A phenylalanine on a loop, right beside a tyrosine, is the most distinctive residue of this site on a DUF86 domain-containing protein from Chloroflexota. The neighbouring helices offer nonpolar side chains and an arginine. Every structure and outcome here was computed by prediction, and none was measured in a lab.

Target: MPGRDWRFRLDHIVEAIDYILGYTQGLTFEQFCQNSMAVHATIHNFEIVGEAARNVPQALKDQHPEVPWQDMIDMRNVVAHHYFGIELTIIWRTIQNNLPPLAIQIRDILDSHDDV

Starting binder: SIKEEVKERLKDLLKYIKNFTGDKELIEEVLEAMIKYYAEEMPELEDEEIYNDLEEIVEEVLEEIGFSESEIEHWLKVFEEKFIKYLNQ

Computed backbone of the complex, before any changes:
Amino acid sequence: MPGRDWRFRLDHIVEAIDYILGYTQGLTFEQFCQNSMAVHATIHNFEIVGEAARNVPQALKDQHPEVPWQDMIDMRNVVAHHYFGIELTIIWRTIQNNLPPLAIQIRDILDSHDDV
Amino acid sequence: SIKEEVKERLKDLLKYIKNFTGDKELIEEVLEAMIKYYAEEMPELEDEEIYNDLEEIVEEVLEEIGFSESEIEHWLKVFEEKFIKYLNQ
């Protein structure tokens, strides 16, 4: 049971990131801001990423210090709070620049432990 | 207060950017947004008072987060440039 709990959490992270990338694929920033369904679905999935990352066992986090575990947990603060009216810009830049490499990192962890 | 609220929000954003994204252009946009927000929330302040309040906030936040002296000098210069841009709008 404990060994399968961390895989479930990582699966959730990847799934949530894939949803976000799917909702925003082919959009410009302006189109994203005007698409309230994409915005709300994205925010919801950022919260899922943070909650799943919070529940990843510390032992696994220690094995993969290159992954920004705490920053993933803290993402929900950025999406949940009103910050000078710039929160959508921050969300968009995170999606474009940080989520794709993060998804690769998490998939690599899952692939390295496939036979467990 | 508005001033303390702005300081705490700036600290949250700059920690996120420094630690996670590394997106220095986003720091510039945050500074621009902060200036506009503070000016709108504090309509009784003159431009010089707004500048002095925000310069103090920026310097304090950068120090608290652990930016180097050269980085602080850089970002204070960027803040000044963004403030001048705001005044010309």
């Amino acid at each position: 049971m404990p060994g399968r709990d961390w895989r479930f959490r990582l699966d959730h992270i990847v799934e949530a990131i894939d949803y976000i990338l799917g909702y925003t694929q082919g959009l410009t920033f302006e189109q994203f801001c005007q698409n309230s369904m994409a915005v709300h679905a994205t925010i919801h999935n950022f919260e899922i990423v943070g909650e799943a990352a919070r529940n990843v066992p510390q032992a696994l986090k220690d094995q993969h210090p290159e992954v920004p575990w705490q920053d993933m947990i803290d993402m929900r603060n950025v999406v949940a709070h009103h910050y000078f009216g710039i929160e959508l810009t921050i969300i968009w830049r995170t999606i474009q620049n940080n989520l794709p490499p993060l998804a690769i990192q998490i998939r690599d962890i899952l692939d390295s432990h496939d036979d467990v | 207060s508005i001033k303390e609220e702005v300081k705490e929000r700036l600290k949250d954003l700059l920690k996120y950017i420094k630690n996670f994204t590394g997106d220095k252009e986003l720091i510039e946009e945050v500074l621009e947004a902060m200036i506009k927000y503070y000016a709108e929330e504090m309509p009784e302040l003159e431009d010089e008072e707004i500048y002095n309040d925000l310069e103090e906030i920026v310097e304090e936040v950068l120090e608290e987060i652990g930016f180097s002296e050269s980085e602080i000098e850089h970002w204070l210069k960027v803040f000044e440039e963004k403030f001048i841009k705001y005044l010309n709008q």

At the start, the binder's first two helices surrounded target Phe84 and reached across Ile90, while its Asp23 and Glu29 paired with target Arg93. Each mutant was built on and compared with the template, meaning the best design so far.

The first mutant, E25Y with L26F in helix 2, was a poorer predicted binder. Leu26 had rested on target Ile90 and Arg93, and Phe kept both and added Thr89. Tyr25 made no lasting contact, where Glu had grazed Arg93. Binder Asp12 also lost its hydrogen bond to target Tyr83, so the added bulk may have shifted the fit.

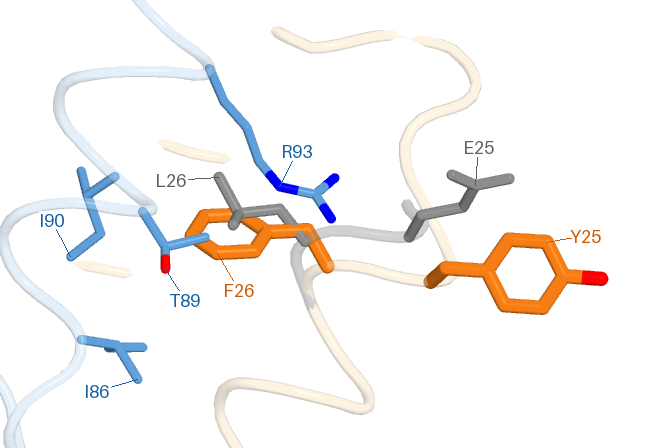
L26F and E25Y near target Ile86, Thr89, Ile90 and Arg93, with old side chains gray, new ones orange and target residues blue. Only one of the repeated predictions is pictured each time, with dashes for its possible hydrogen bonds; the description keeps to bonds found in a majority of the models.

For L13F with F20L in helix 1, the predicted effect was negative. Phe13 traded target Tyr83 for Val78 and Ile86, staying on Phe84 and Ile90. Leu20 gained a backbone hydrogen bond to target Asp71 but gave up the ring's contact with Met75. Either crowding at 13 or thinner coverage at 20 could explain it.

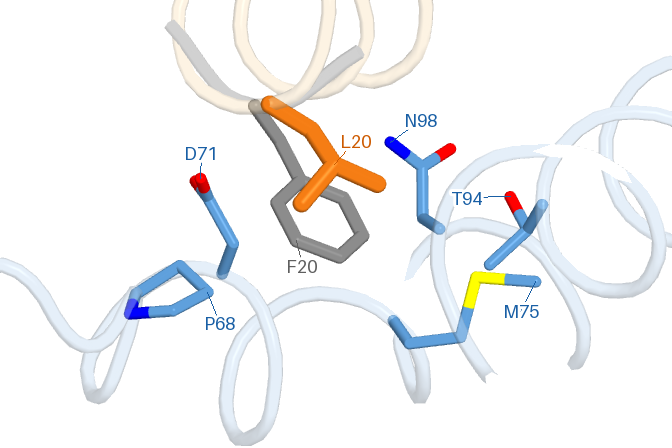
F20L beside target Pro68, Asp71, Met75, Thr94 and Asn98.

The modelled interaction got weaker with D23N and E29I. These removed the salt bridges to target Arg93 from the binder's loop and helix 2. Ile29 found target Ile86, and binder Glu25 took up the arginine, but that apparently did not replace the original acids.

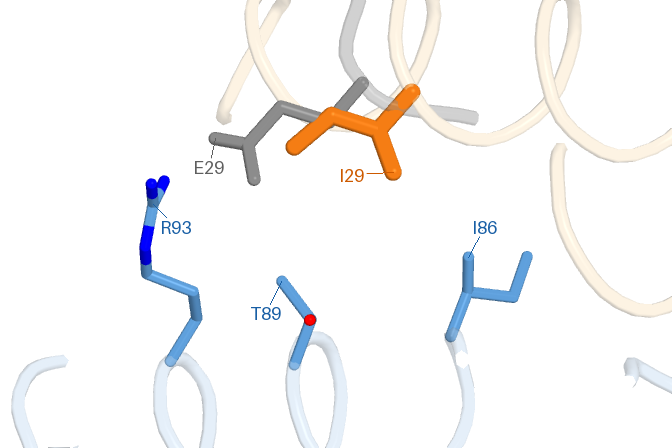
E29I beside target Ile86, Thr89 and Arg93.

T21N with L26E was expected to be a weaker binder. Asn21, in helix 1, only brushed target Asn98, against which Thr had settled. Glu26 formed a salt bridge with target Arg93, but it left Ile90, and binder Asp23 lost its own bridge. The new acid seems to have displaced an existing pairing while giving up nonpolar contact.

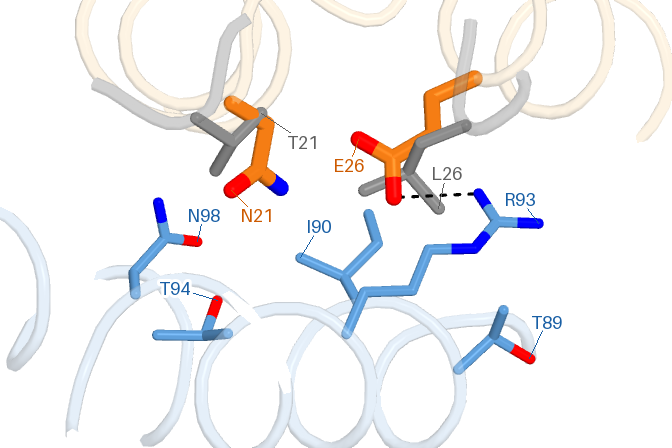
L26E and T21N near target Thr89, Ile90, Arg93, Thr94 and Asn98.

D12E with Y16F, both in helix 1, gave a better predicted binder and became the template. Phe16 kept the ring's contacts with target Met75, Val78 and Ile90, shedding the hydrogen bond to Thr94. In such nonpolar surroundings, the hydroxyl may have been dispensable. Glu12 let go of target Tyr83, which hydrogen-bonded to binder Glu5 instead, and binder Arg9 gained hydrogen bonds to the backbone of target Asn77 and Val78. Neither edit can be credited alone.

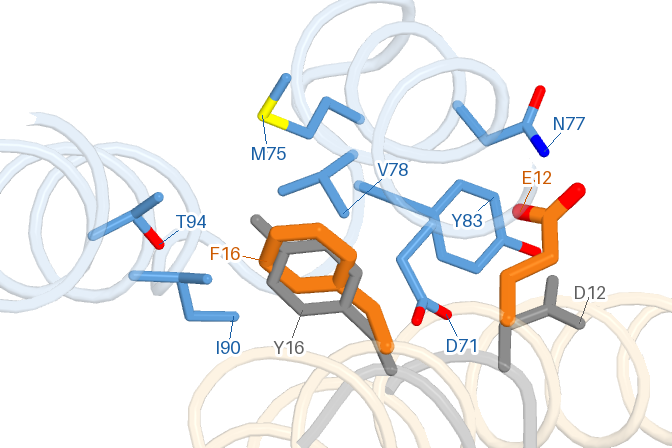
Y16F and D12E among target Asp71, Met75, Asn77, Val78, Tyr83, Ile90 and Thr94.

With F20M and E29L, the predicted effect was strongly negative. In this template Phe20 spanned target Pro68, Asp71, Met75, Thr94, Asn98 and Leu102. Met retained only Pro68, Asp71 and a backbone hydrogen bond to Asn98. Leu29 lost the bridge to target Arg93 and hardly reached Ile86. Losing a broad ring and a charge pair together plausibly explains the size of the drop.

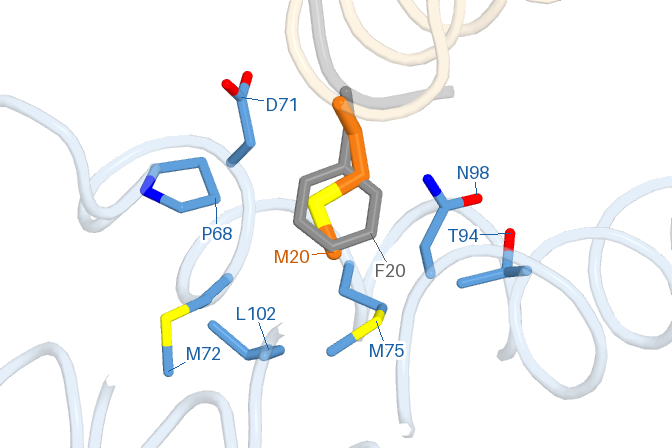
F20M beside target Pro68, Asp71, Met72, Met75, Thr94, Asn98 and Leu102.

T21L with V30M made a poorer predicted binder. Leu21 moved from target Asn98 to Thr94, while Met30 in helix 2 met the same Phe84 and Ile86 as Val had. Binder Arg9 lost its hydrogen bonds to target Asn77, Val78 and His81, perhaps because the longer side chains changed how the helices sat.

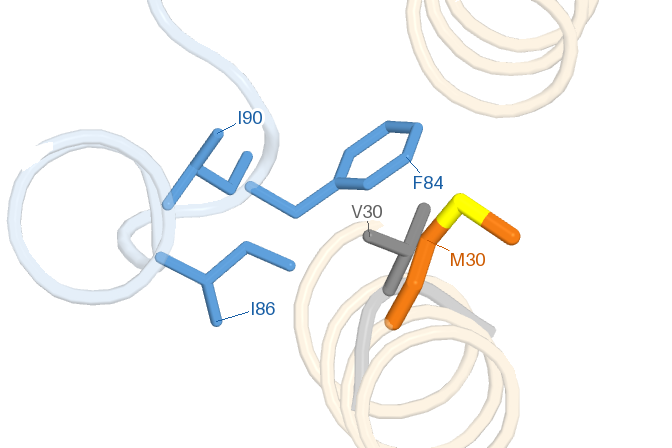
V30M beside target Phe84, Ile86 and Ile90.

The modelled interaction got stronger with E5M and M34V, and both were carried forward. Met5, in helix 1, lay against target Tyr83 in place of Glu's hydrogen bond. Val34, in helix 2, kept Met's contact with target Phe84. Binder Ile17 reached target Ile90, while Val30 left Phe84. A shorter residue at 34 may have let the helices settle, though the edits were not separated.

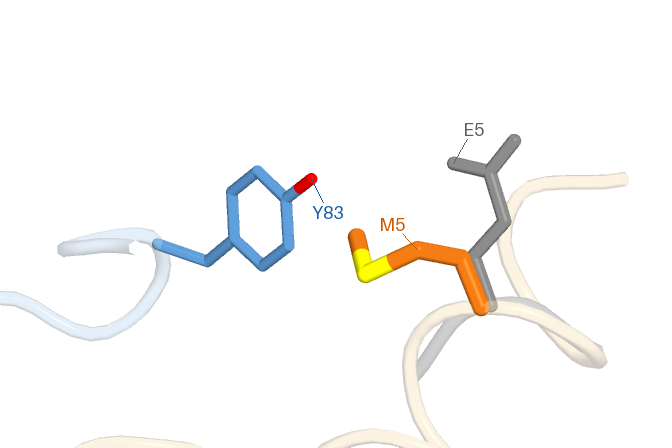
E5M beside target Tyr83.

E44H in a loop and I65V in helix 3 left predicted binding about the same, so the template stayed. Neither position held the target before or after.

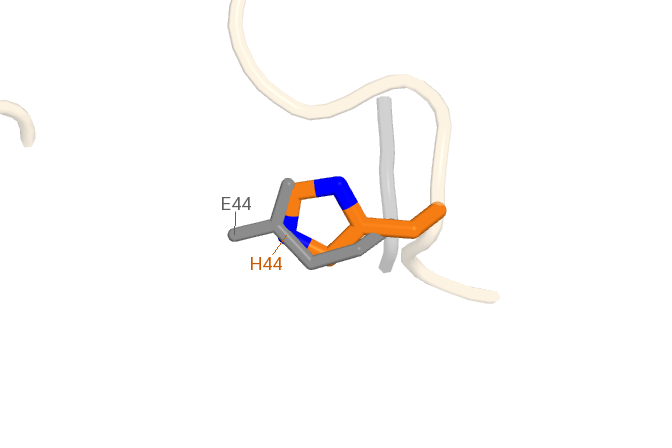
E44H, with no target residue close enough to draw.

Pairing I35V in helix 2 with I65V was also neutral in the prediction, and was not kept. Each lost a methyl group at a position that made no lasting target contact.

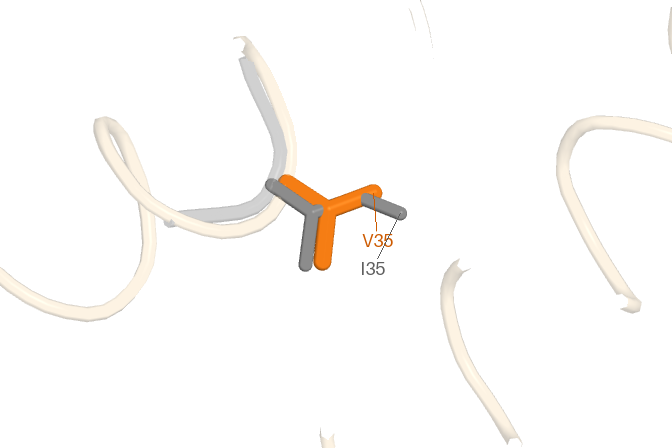
I35V, with no target residue near enough to show.

L13Y with D23Y was expected to be a much weaker binder. Tyr13 kept Leu's contacts with target Val78, Phe84 and Ile90, adding Ile86 and a hydrogen bond to Glu87. However, binder Arg9 lost its hydrogen bonds to target Asn77 and Val78, as though the ring had pushed it aside. Tyr23 exchanged the salt bridge with target Arg93 for a hydrogen bond to Asn97.

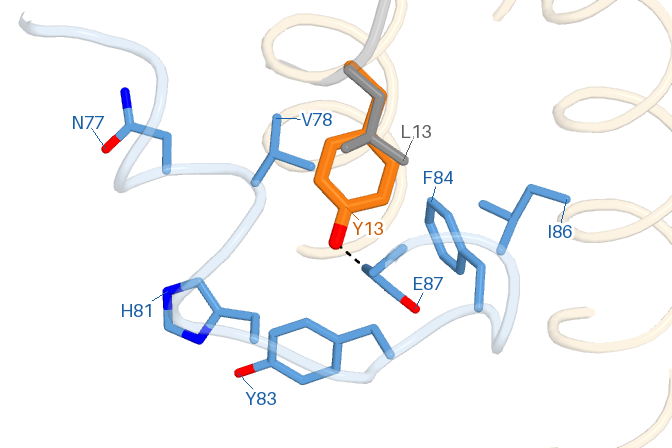
L13Y among target Asn77, Val78, His81, Tyr83, Phe84, Ile86 and Glu87.

The modelled interaction was essentially unchanged by E8K in helix 1 and L76M in helix 4, and the template stood. Neither position engaged the target in either form, although binder Val6 slipped off target Phe84.

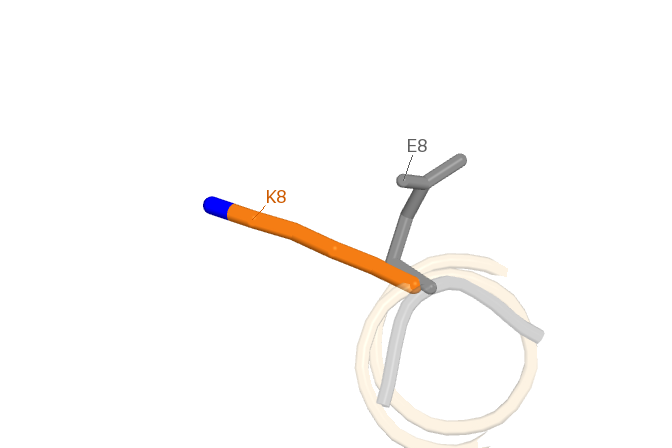
E8K, with no target residue within drawing range.

For F16V with Y37F, the predicted effect was negative. Val16 kept target Met75 and Val78 and picked up Asp74, but no longer reached Ile90 or Thr94. Binder Phe20 also came off Met75. Phe37, in helix 2, met target Tyr83 and Phe84 just as Tyr had, making the lost ring at 16 the likelier cause.

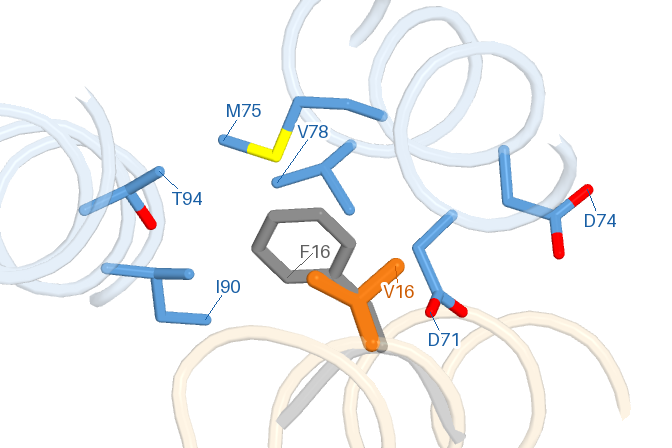
F16V among target Asp71, Asp74, Met75, Val78, Ile90 and Thr94.

L26Q with E29G was a poorer predicted binder. Gln26 stayed on target Ile90 and Arg93 but lost Thr89, and Gly29 gave up the Arg93 bridge and most contact with Ile86. Binder Ile17 and Val30 also left target Ile90 and Ile86, respectively. Glycine tends to loosen helices, which may have added to the cost.

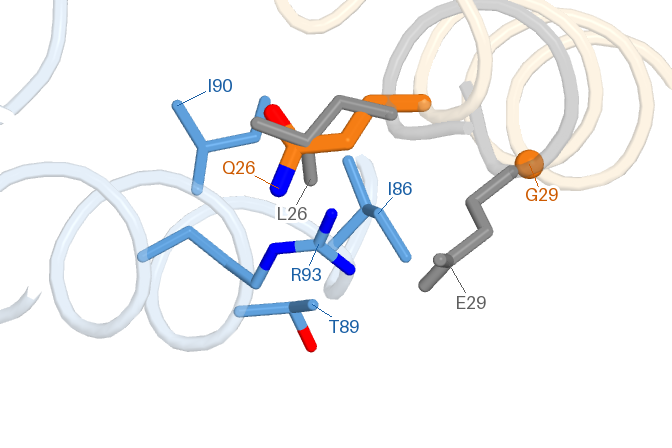
L26Q and E29G near target Ile86, Thr89, Ile90 and Arg93.

The modelled interaction got far weaker with L13W and L26W. Trp13 added target Glu87 to Leu's contacts, while Trp26 lost Thr89. As with Tyr13, binder Arg9 lost its hydrogen bonds to target Asn77 and Val78, again suggesting too little room for a ring at 13.

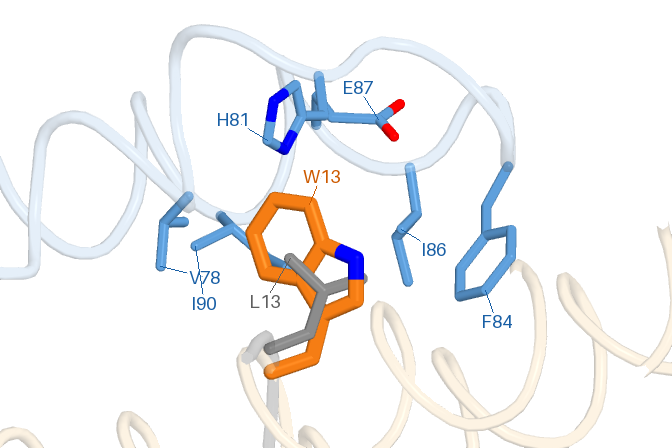
L13W among target Val78, His81, Phe84, Ile86, Glu87 and Ile90.

M5K with M42Q made no real difference to predicted binding and was not adopted. Lys5 gave up the contact with target Tyr83, binder Val6 left Phe84, and loop position 42 remained out of contact. Met5's touch on the tyrosine therefore looks optional.

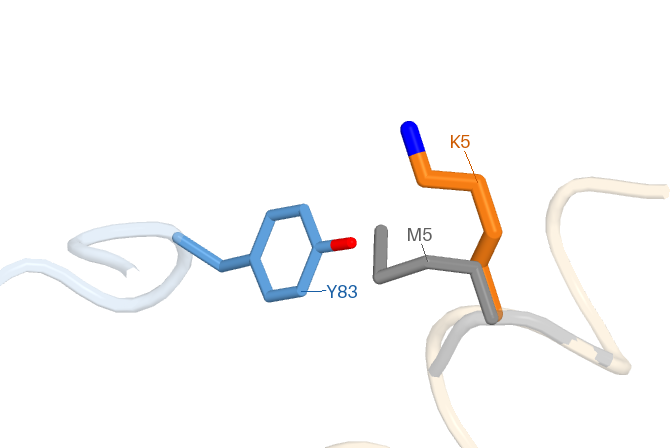
M5K beside target Tyr83.

The best design overall carried E5M, D12E, Y16F and M34V. It was a far better predicted binder than the start, with a confidently modelled interface.

Final binder: SIKEMVKERLKELLKFIKNFTGDKELIEEVLEAVIKYYAEEMPELEDEEIYNDLEEIVEEVLEEIGFSESEIEHWLKVFEEKFIKYLNQ

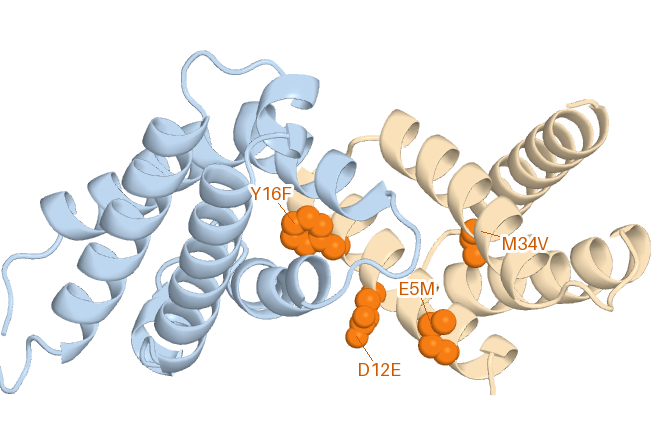
The final complex, with the target pale blue, the binder pale orange and side chains that differ from the start as orange spheres.

Since all edits came in pairs, advice on single positions is inference. The predictions favor enclosing target Phe84 with the binder's compact Val6, Leu10, Leu13 and Val34, plus the ring of Tyr37. They favor Phe16 over target Met75, Val78 and Ile90, Phe20 across the patch from Pro68 to Leu102, and Leu26 on Ile90. Among polar groups, they favor binder Arg9 bonding to the backbone of target Asn77, Val78 and His81 and pairing with Glu87, along with acids at 23 and 29 for target Arg93.

They argue against aromatics at binder positions 13 and 26, polar residues at 26, non-aromatic replacements at 16 or 20, longer side chains at 21 or 30, and removing either acid. Edits at positions without target contact made little predicted difference.